Scientist: How does a nanobody grip a mostly helical surface where lysines and other polar side chains surround a few hydrophobic ones? Charged groups are already comfortable in water, so a binder has to offer something in return for covering them. Our target is a cysteine rich repeat-containing protein from Pseudomonas pohangensis, possibly just one domain of it.

Target sequence: MKKFFCALLITALLPSVSQAGNPALCYSIKNQDQKNQCLAVTQNQKALCYSIKDSDMKNACLAQVGGEQSRCYSIKDREQKERCLAEY

Starting nanobody: QVQLQESGGGLVQAGGSLRLSCAASGRTLNIVEMGWYRQAPGKERELVATILSDGNADYADSVRGRFTIARDNAKNTVYLQMNSLNPEDTAVYYCNAEKLVDGGLSVETYWGQGTQVTVSS

Predicted starting complex, target first:
Amino acid sequence: MKKFFCALLITALLPSVSQAGNPALCYSIKNQDQKNQCLAVTQNQKALCYSIKDSDMKNACLAQVGGEQSRCYSIKDREQKERCLAEY
Amino acid sequence: QVQLQESGGGLVQAGGSLRLSCAASGRTLNIVEMGWYRQAPGKERELVATILSDGNADYADSVRGRFTIARDNAKNTVYLQMNSLNPEDTAVYYCNAEKLVDGGLSVETYWGQGTQVTVSS
Repeated sequence: MKKFFCALLITALLPSVSQAGNPALCYSIKNQDQKNQCLAVTQNQKALCYSIKDSDMKNACLAQVGGEQSRCYSIKDREQKERCLAEY
Repeated sequence: QVQLQESGGGLVQAGGSLRLSCAASGRTLNIVEMGWYRQAPGKERELVATILSDGNADYADSVRGRFTIARDNAKNTVYLQMNSLNPEDTAVYYCNAEKLVDGGLSVETYWGQGTQVTVSS
């Protein structure tokens, strides 16, 4: 389990540390992959990342929730990769 | 319950190659990721490579381009081809597997016993 001691920040960095968001907002999302990503992040639940079908989104989720920057490099879409890396 | 059995370690000269294998047995349904970590004496265990069931691989920077991970889902086996080995690769290499449980809401992590890789200069 990885802890980041850089203060728990906000919004775009909802990542890692029980920076749990409000999962209630996730249930309004219709796209299942986006819903699973939202739930994984807000509940800090890596298991939900594995349920994402889109490969790029799955890697982004695993990088964010699992704290592993190296997974960003597995993202194929350039823009998504850059967003993933910007969180580090 | 999953058992991981590693093989393929040993002594090799710098510049040489080794191929590690790790077979998963037992209740292997829903293993979503397998991989390799290593631990050298006096150091923390570190990621070497992992591979998802769909074939997407992740590598530590120190091994990228020299090591290749591959997975045979039918045999529940993961392989690590290690090329261009140098003495800094000397470590105990541990196989790892992540399995979804509780209907996909939790992950169970499994480890092998480890296999020694020694690279002589």

Colleague: The structures and the effects on binding we discuss are all computed predictions, with nothing measured. Residues are numbered sequentially along each chain, without an antibody numbering scheme. Every mutation is in the nanobody, and each variant is built on and compared with the reference, the best design so far.

Scientist: Take Y59F. Tyr59, in CDR2, only grazes the target's Ser70. Does its hydroxyl matter?

Colleague: Removing it is expected to leave affinity about the same. Phe59 grazes Ser70 too, which suggests the hydroxyl does little for the interface. We stay with the starting design.

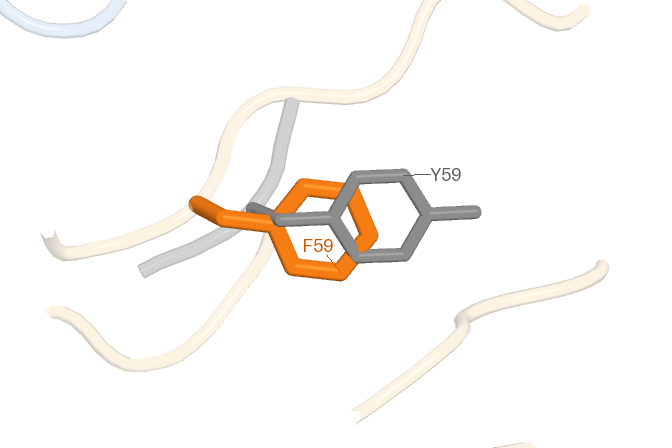
Y59F, with no target residue near enough to draw; in the close-ups, the old side chain is gray, the new one orange and target residues blue. The close-ups each come from a single predicted structure, whose polar contacts are dashed; the discussion ignores those that don't recur across predictions.

Scientist: What about N30G in CDR1? Asn30 has no stable contact with the target.

Colleague: No real change in affinity is expected, so the reference stands. Gly30 makes no stable contact either. Elsewhere, the binder's Asn56 loses a hydrogen bond to target Ser55, and its Asp58 no longer sits near the like charge of target Glu68. That small loss and small relief may cancel.

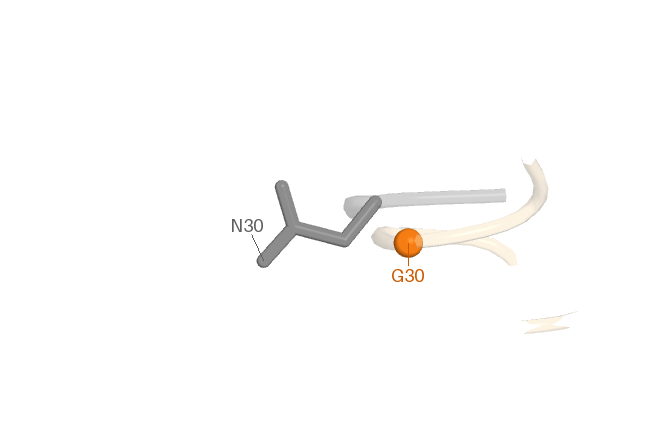
N30G, with no target residue close enough to appear.

Scientist: E33G is also in CDR1. Glu33 packs against the target's Tyr50, hydrogen bonds to it and forms a salt bridge with the target's Arg71.

Colleague: That mutation is expected to reduce affinity, and we leave it behind. The variant has no reliably predicted binding arrangement, so I can't describe new contacts. Glycine has no side chain to reach either partner, which is the likely cause.

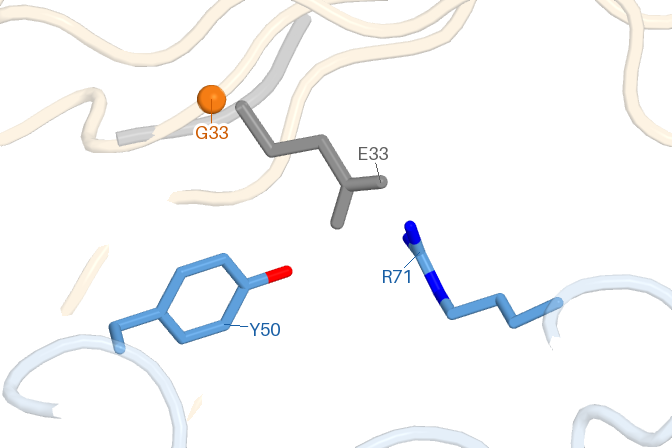
E33G beside the target's Tyr50 and Arg71.

Scientist: And K99R in CDR3, where Lys99 doesn't consistently touch the target?

Colleague: Expected affinity is essentially unchanged, as is the reference. Arg99 keeps the positive charge and also finds no lasting partner. The binder's Ala57 loses a backbone hydrogen bond to target Ser74, while its Asp58 leaves the neighborhood of target Glu68, with no evident net effect.

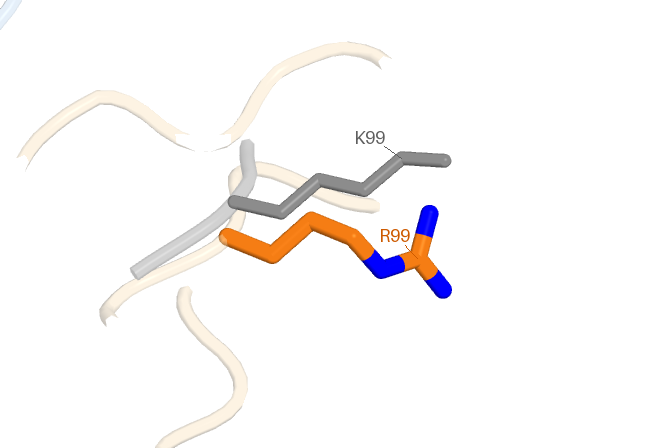
K99R, with no target residue within drawing range.

Scientist: V32A shortens a CDR1 side chain that packs against the target's Tyr50. How does it fare?

Colleague: It is expected to enhance affinity, and it becomes the reference. Ala32 has no consistent target contact here, but the nanobody shifts its position. The binder's Glu33 and Asp58 both gain salt bridges to target Lys58, and its Asp61 gains one to target Lys81. The binder's Asp58 also escapes the like charge of target Glu68, though the hydrogen bonds to target Ser55 and Ser74 go. My inference is that the smaller side chain lets the nanobody settle where charges pair better.

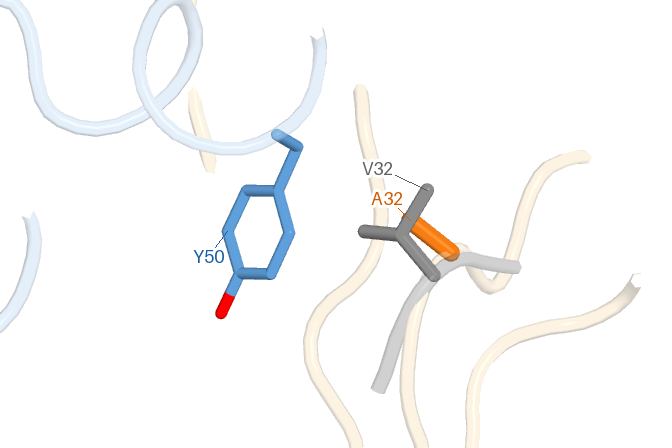
V32A next to the target's Tyr50.

Scientist: Now L52F in CDR2. In this reference, Leu52 rests against the target's Tyr50.

Colleague: This is expected to enhance affinity greatly, so we carry it forward with V32A. Phe52 packs against the target's Tyr50, Lys58 and Leu62. A broad, flat ring can cover an aromatic neighbor, a leucine and the hydrocarbon stem of a lysine together, which probably explains much of the gain.

The framework joins in as well. The binder's Tyr37 packs on target Glu68 and hydrogen bonds to target Arg71, and the binder's Leu47 makes a backbone hydrogen bond with target Ser70. Both recently gained salt bridges to target Lys58 disappear, so they seem dispensable.

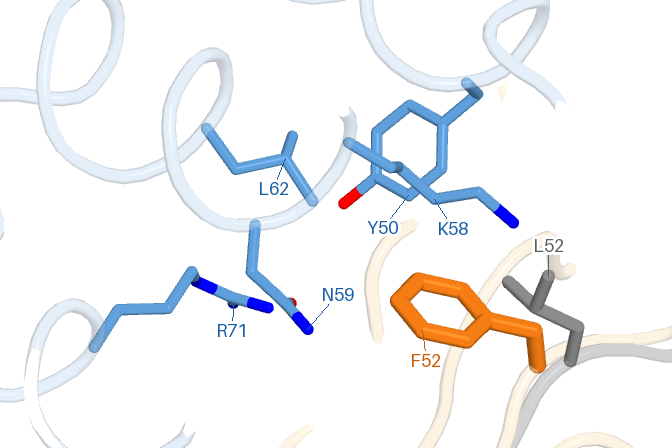
L52F among the target's Tyr50, Lys58, Asn59, Leu62 and Arg71.

Scientist: In CDR3, Leu105 has a backbone hydrogen bond with the target's Gln45. What does L105T do?

Colleague: Affinity is expected to hold steady, and the mutation isn't kept. Thr105 makes the same bond. A contact made through the main chain can plausibly survive a change of side chain.

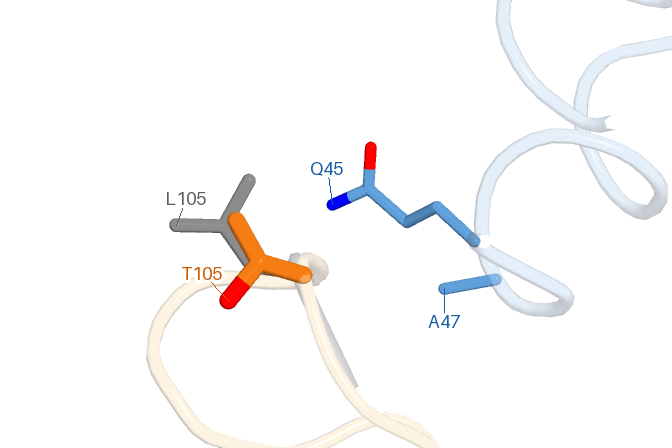
L105T near the target's Gln45 and Ala47.

Scientist: N56H/D58N changes two CDR2 residues. Asn56 has no stable target contact at this stage. Asp58 hydrogen bonds to the target's Ser55 and Asn59 and forms a salt bridge with its Lys76.

Colleague: Together they are expected to enhance affinity, and both enter the reference. His56 has no stable contact, while Asn58 keeps only the hydrogen bond to target Asn59. The contacts don't explain the gain. A neutral amide may be cheaper to withdraw from water than a carboxylate, but the mutations arrive together, so neither can take the credit.

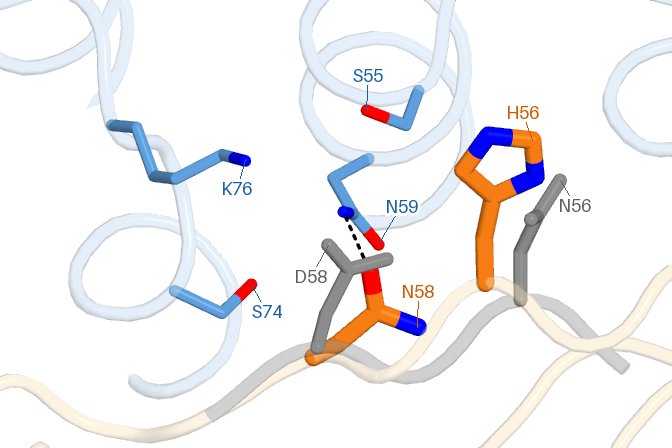
N56H/D58N with the target's Ser55, Asn59, Ser74 and Lys76.

Scientist: What about L105I/S106W in CDR3? Leu105 has its backbone bond to the target's Gln45, and Ser106 just brushes the target's Ala47.

Colleague: The pair is expected to make little difference to affinity and is not adopted. Ile105 retains the bond, and Trp106, for all its size, still only brushes Ala47. The large ring apparently finds no surface to lie against.

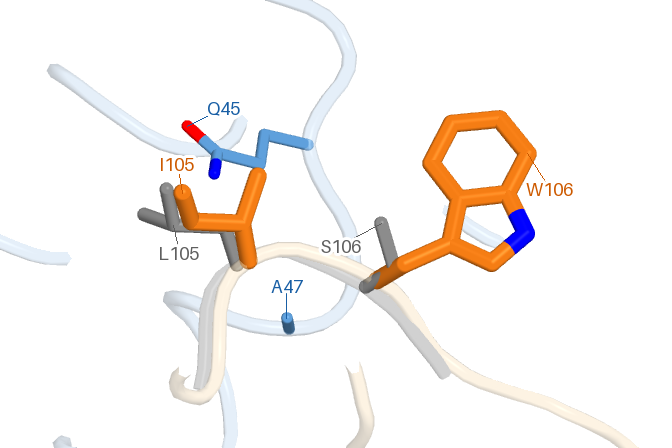
L105I/S106W beside the target's Gln45 and Ala47.

Scientist: And S106T, a smaller change to that serine at the edge of the target's Ala47?

Colleague: Expected affinity stays about level, so Ser106 remains. Threonine makes the same glancing contact. With serine, threonine and tryptophan behaving alike, this position probably lies at the rim of the interface.

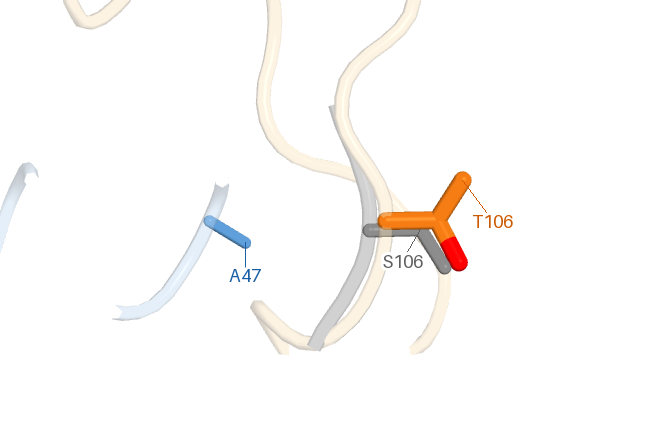
S106T next to the target's Ala47.

Scientist: How does L105I do alone, given Leu105's backbone bond to the target's Gln45?

Colleague: It is expected to be roughly neutral for affinity, and we keep leucine. This time the hydrogen bond is absent, and Ile105 only skims the target's Gln45 and Ala47. So even that bond seems to contribute little.

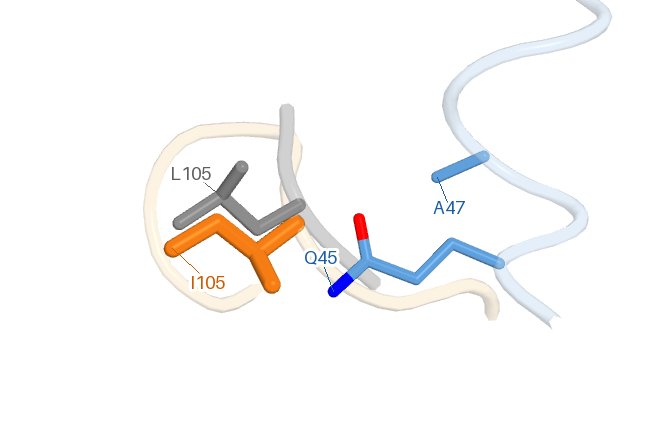
L105I alone, with the target's Gln45 and Ala47.

Scientist: F52Q puts an amide in place of the CDR2 ring, which now packs against the target's Tyr50, Lys58, Asn59 and Leu62.

Colleague: That is expected to reduce affinity sharply, so Phe52 stays. Gln52 hydrogen bonds to target Lys58 and packs against it, but gives up the other partners. The binder's Asp61 loses its salt bridge to target Lys81 and its main-chain hydrogen bond with target Tyr73, packing on that tyrosine instead, while the binder's Asn58 packs on target Ser74. A polar contact appears to be a poor substitute for broad nonpolar coverage here.

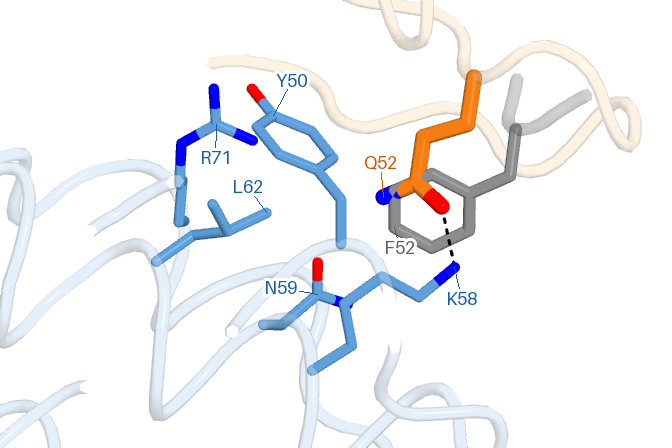
F52Q among the target's Tyr50, Lys58, Asn59, Leu62 and Arg71.

Scientist: Consider T50N. The binder's Thr50, in CDR2, makes only faint contact with the target's Arg71.

Colleague: The mutation is expected to reduce affinity, and it is dropped. Asn50 does gain a hydrogen bond to target Asn59, so the contacts alone don't account for the decline. Perhaps threonine's compact, branched shape fits this spot or supports the local strand better.

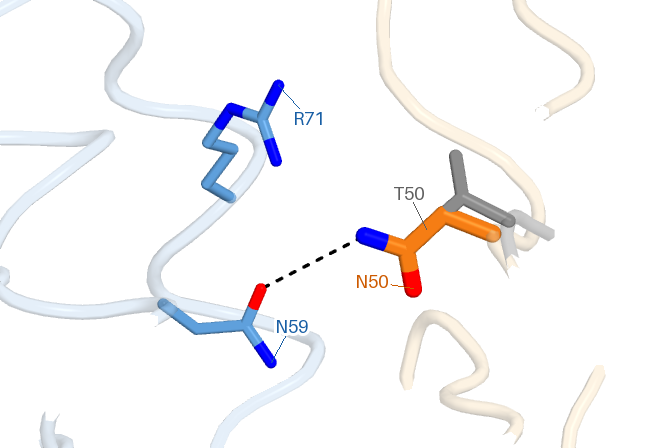
T50N with the target's Asn59 and Arg71.

Scientist: T50E puts a negative charge at the same position, where threonine lightly touches the target's Arg71. What happens?

Colleague: A large reduction in affinity is expected, and Thr50 is retained. No dependable binding arrangement emerges, so there is no basis for claiming a salt bridge. Both replacements are longer and more polar than threonine, and may be hard to accommodate. An opposite charge nearby isn't enough.

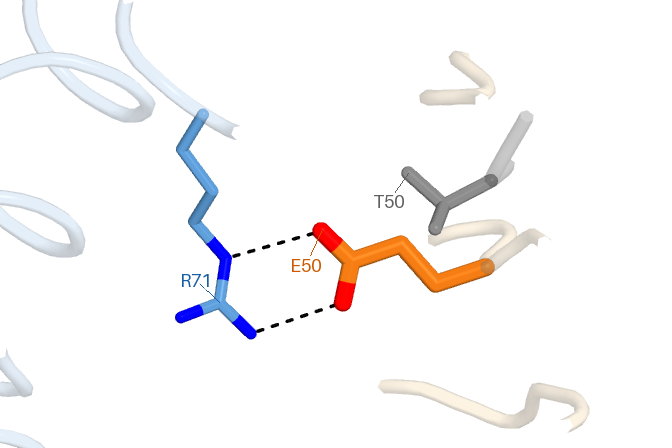
T50E beside the target's Arg71.

Scientist: G104D adds an acid to CDR3, where Gly104 scarcely meets the target's Ala47.

Colleague: Affinity is expected to be much as before, and the reference carries on. Asp104 has the same marginal contact, so its carboxylate probably stays in water.

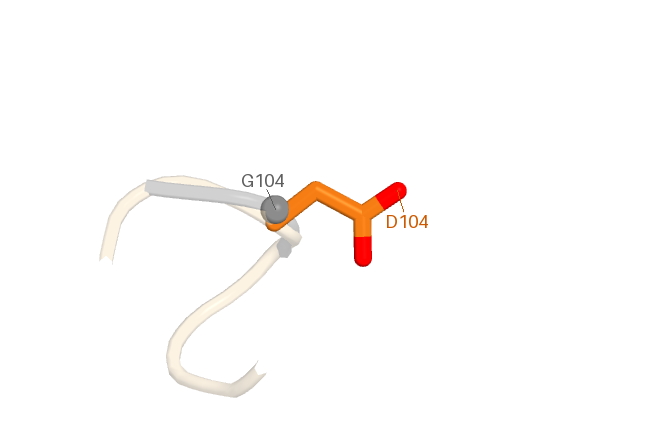
G104D, with no target residue near enough to be shown.

Scientist: E33M swaps the CDR1 acid for a nonpolar chain of similar length. Glu33 still packs on and hydrogen bonds to target Tyr50, and pairs with target Arg71.

Colleague: This is expected to reduce affinity substantially, so we keep Glu33. The variant's placement on the target is too uncertain to read contacts from. Methionine offers bulk but cannot reproduce the salt bridge or a good hydrogen bond. Taken with the glycine result, that points to the carboxylate as the important feature.

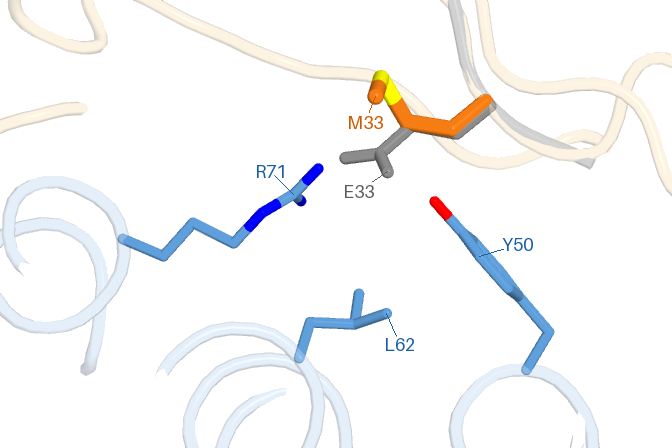
E33M with the target's Tyr50, Leu62 and Arg71.

Scientist: F52L restores the original CDR2 leucine, now alongside His56 and Asn58. Phe52 lies against the target's Tyr50, Lys58, Asn59 and Leu62.

Colleague: The reversal is expected to reduce affinity by a wide margin and is not kept. Of those partners, Leu52 reaches only Tyr50. The binder's Tyr37 loses its contacts with target Glu68 and Arg71, and its Leu47 loses the bond to target Ser70. The binder's Asp54 gains a salt bridge to target Lys58 and its Ala57 a backbone bond to target Ser74, apparently without compensating. The framework contacts come and go with this swap, suggesting that the ring also helps seat the nanobody.

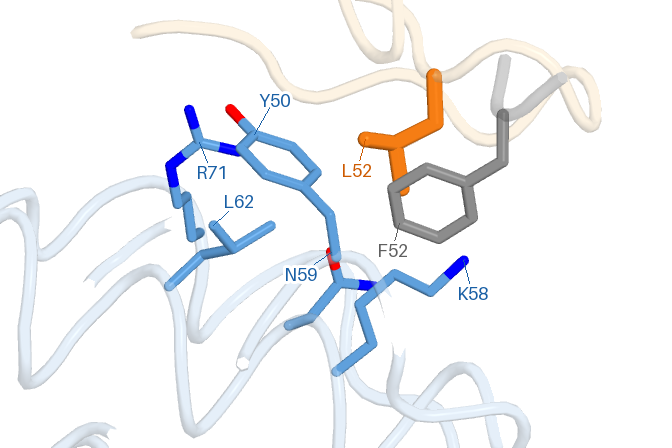
F52L among the target's Tyr50, Lys58, Asn59, Leu62 and Arg71.

Scientist: What about A32Y/Y59S? In the current reference, Ala32 in CDR1 packs against target Tyr50, and Tyr59 in CDR2 just skims target Tyr73 and Ser74.

Colleague: The combination is expected to reduce affinity severely, so neither mutation is carried forward. No trustworthy binding arrangement is predicted. Tyrosine might crowd position 32, where alanine does better than valine, or losing the ring at 59 might unsettle the nanobody. This variant can't separate the two.

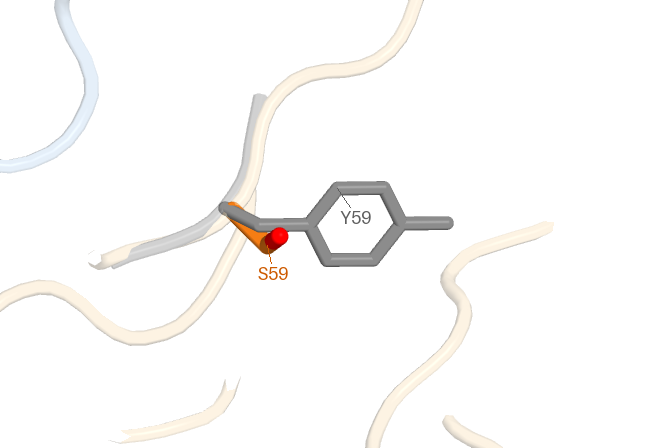
Y59S, with the variant laid onto the earlier design's pose and no target residue close enough to draw.

Scientist: Which design comes out best overall?

Colleague: The one carrying V32A/L52F/N56H/D58N. It is expected to have much higher affinity than the starting nanobody, and its interface is predicted with confidence.

Final nanobody: QVQLQESGGGLVQAGGSLRLSCAASGRTLNIAEMGWYRQAPGKERELVATIFSDGHANYADSVRGRFTIARDNAKNTVYLQMNSLNPEDTAVYYCNAEKLVDGGLSVETYWGQGTQVTVSS

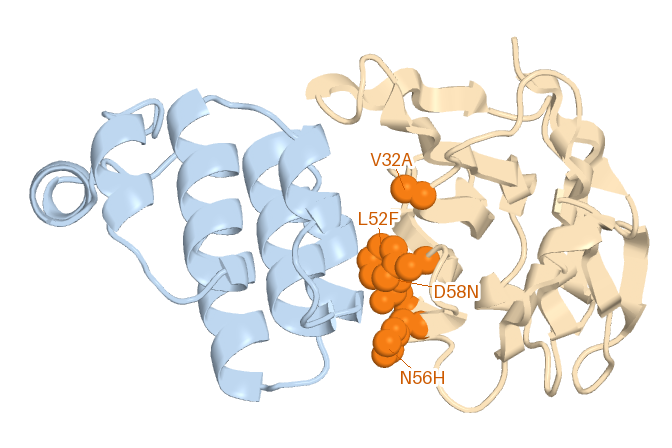
The whole final complex, with the target pale blue, the binder pale orange and side chains that differ from the start shown as orange spheres.

Scientist: So what does this target want from a binder?

Colleague: The predictions favor a binder built around the target's Tyr50, which is contacted by the nanobody's Ala32, Glu33, Phe52, Glu98, Leu100 and Val107. The clearest preferences are an aromatic ring at binder position 52, spanning target Tyr50, Lys58, Asn59 and Leu62, and a carboxylate at 33, bridging target Tyr50 and Arg71. They also favor a small side chain at 32, a compact threonine at 50, and His56 with Asn58 as a pair.

Other modelled contacts support that center, though no mutation tests them directly. In CDR3, Glu98 pairs with target Lys46, while Leu100 and Val107 cover target Ala47. In the framework, Tyr37 meets target Glu68 and Arg71, Leu47 meets target Ser70 and Arg71, and Asp61 meets target Tyr73 and Lys81.

Binder positions 30, 99 and 104 to 106 tolerate the changes tried but offer no predicted gain. The predictions argue against removing the acid at 33, replacing the ring at 52 with leucine or glutamine, putting a longer polar side chain at 50, or combining tyrosine at 32 with serine at 59.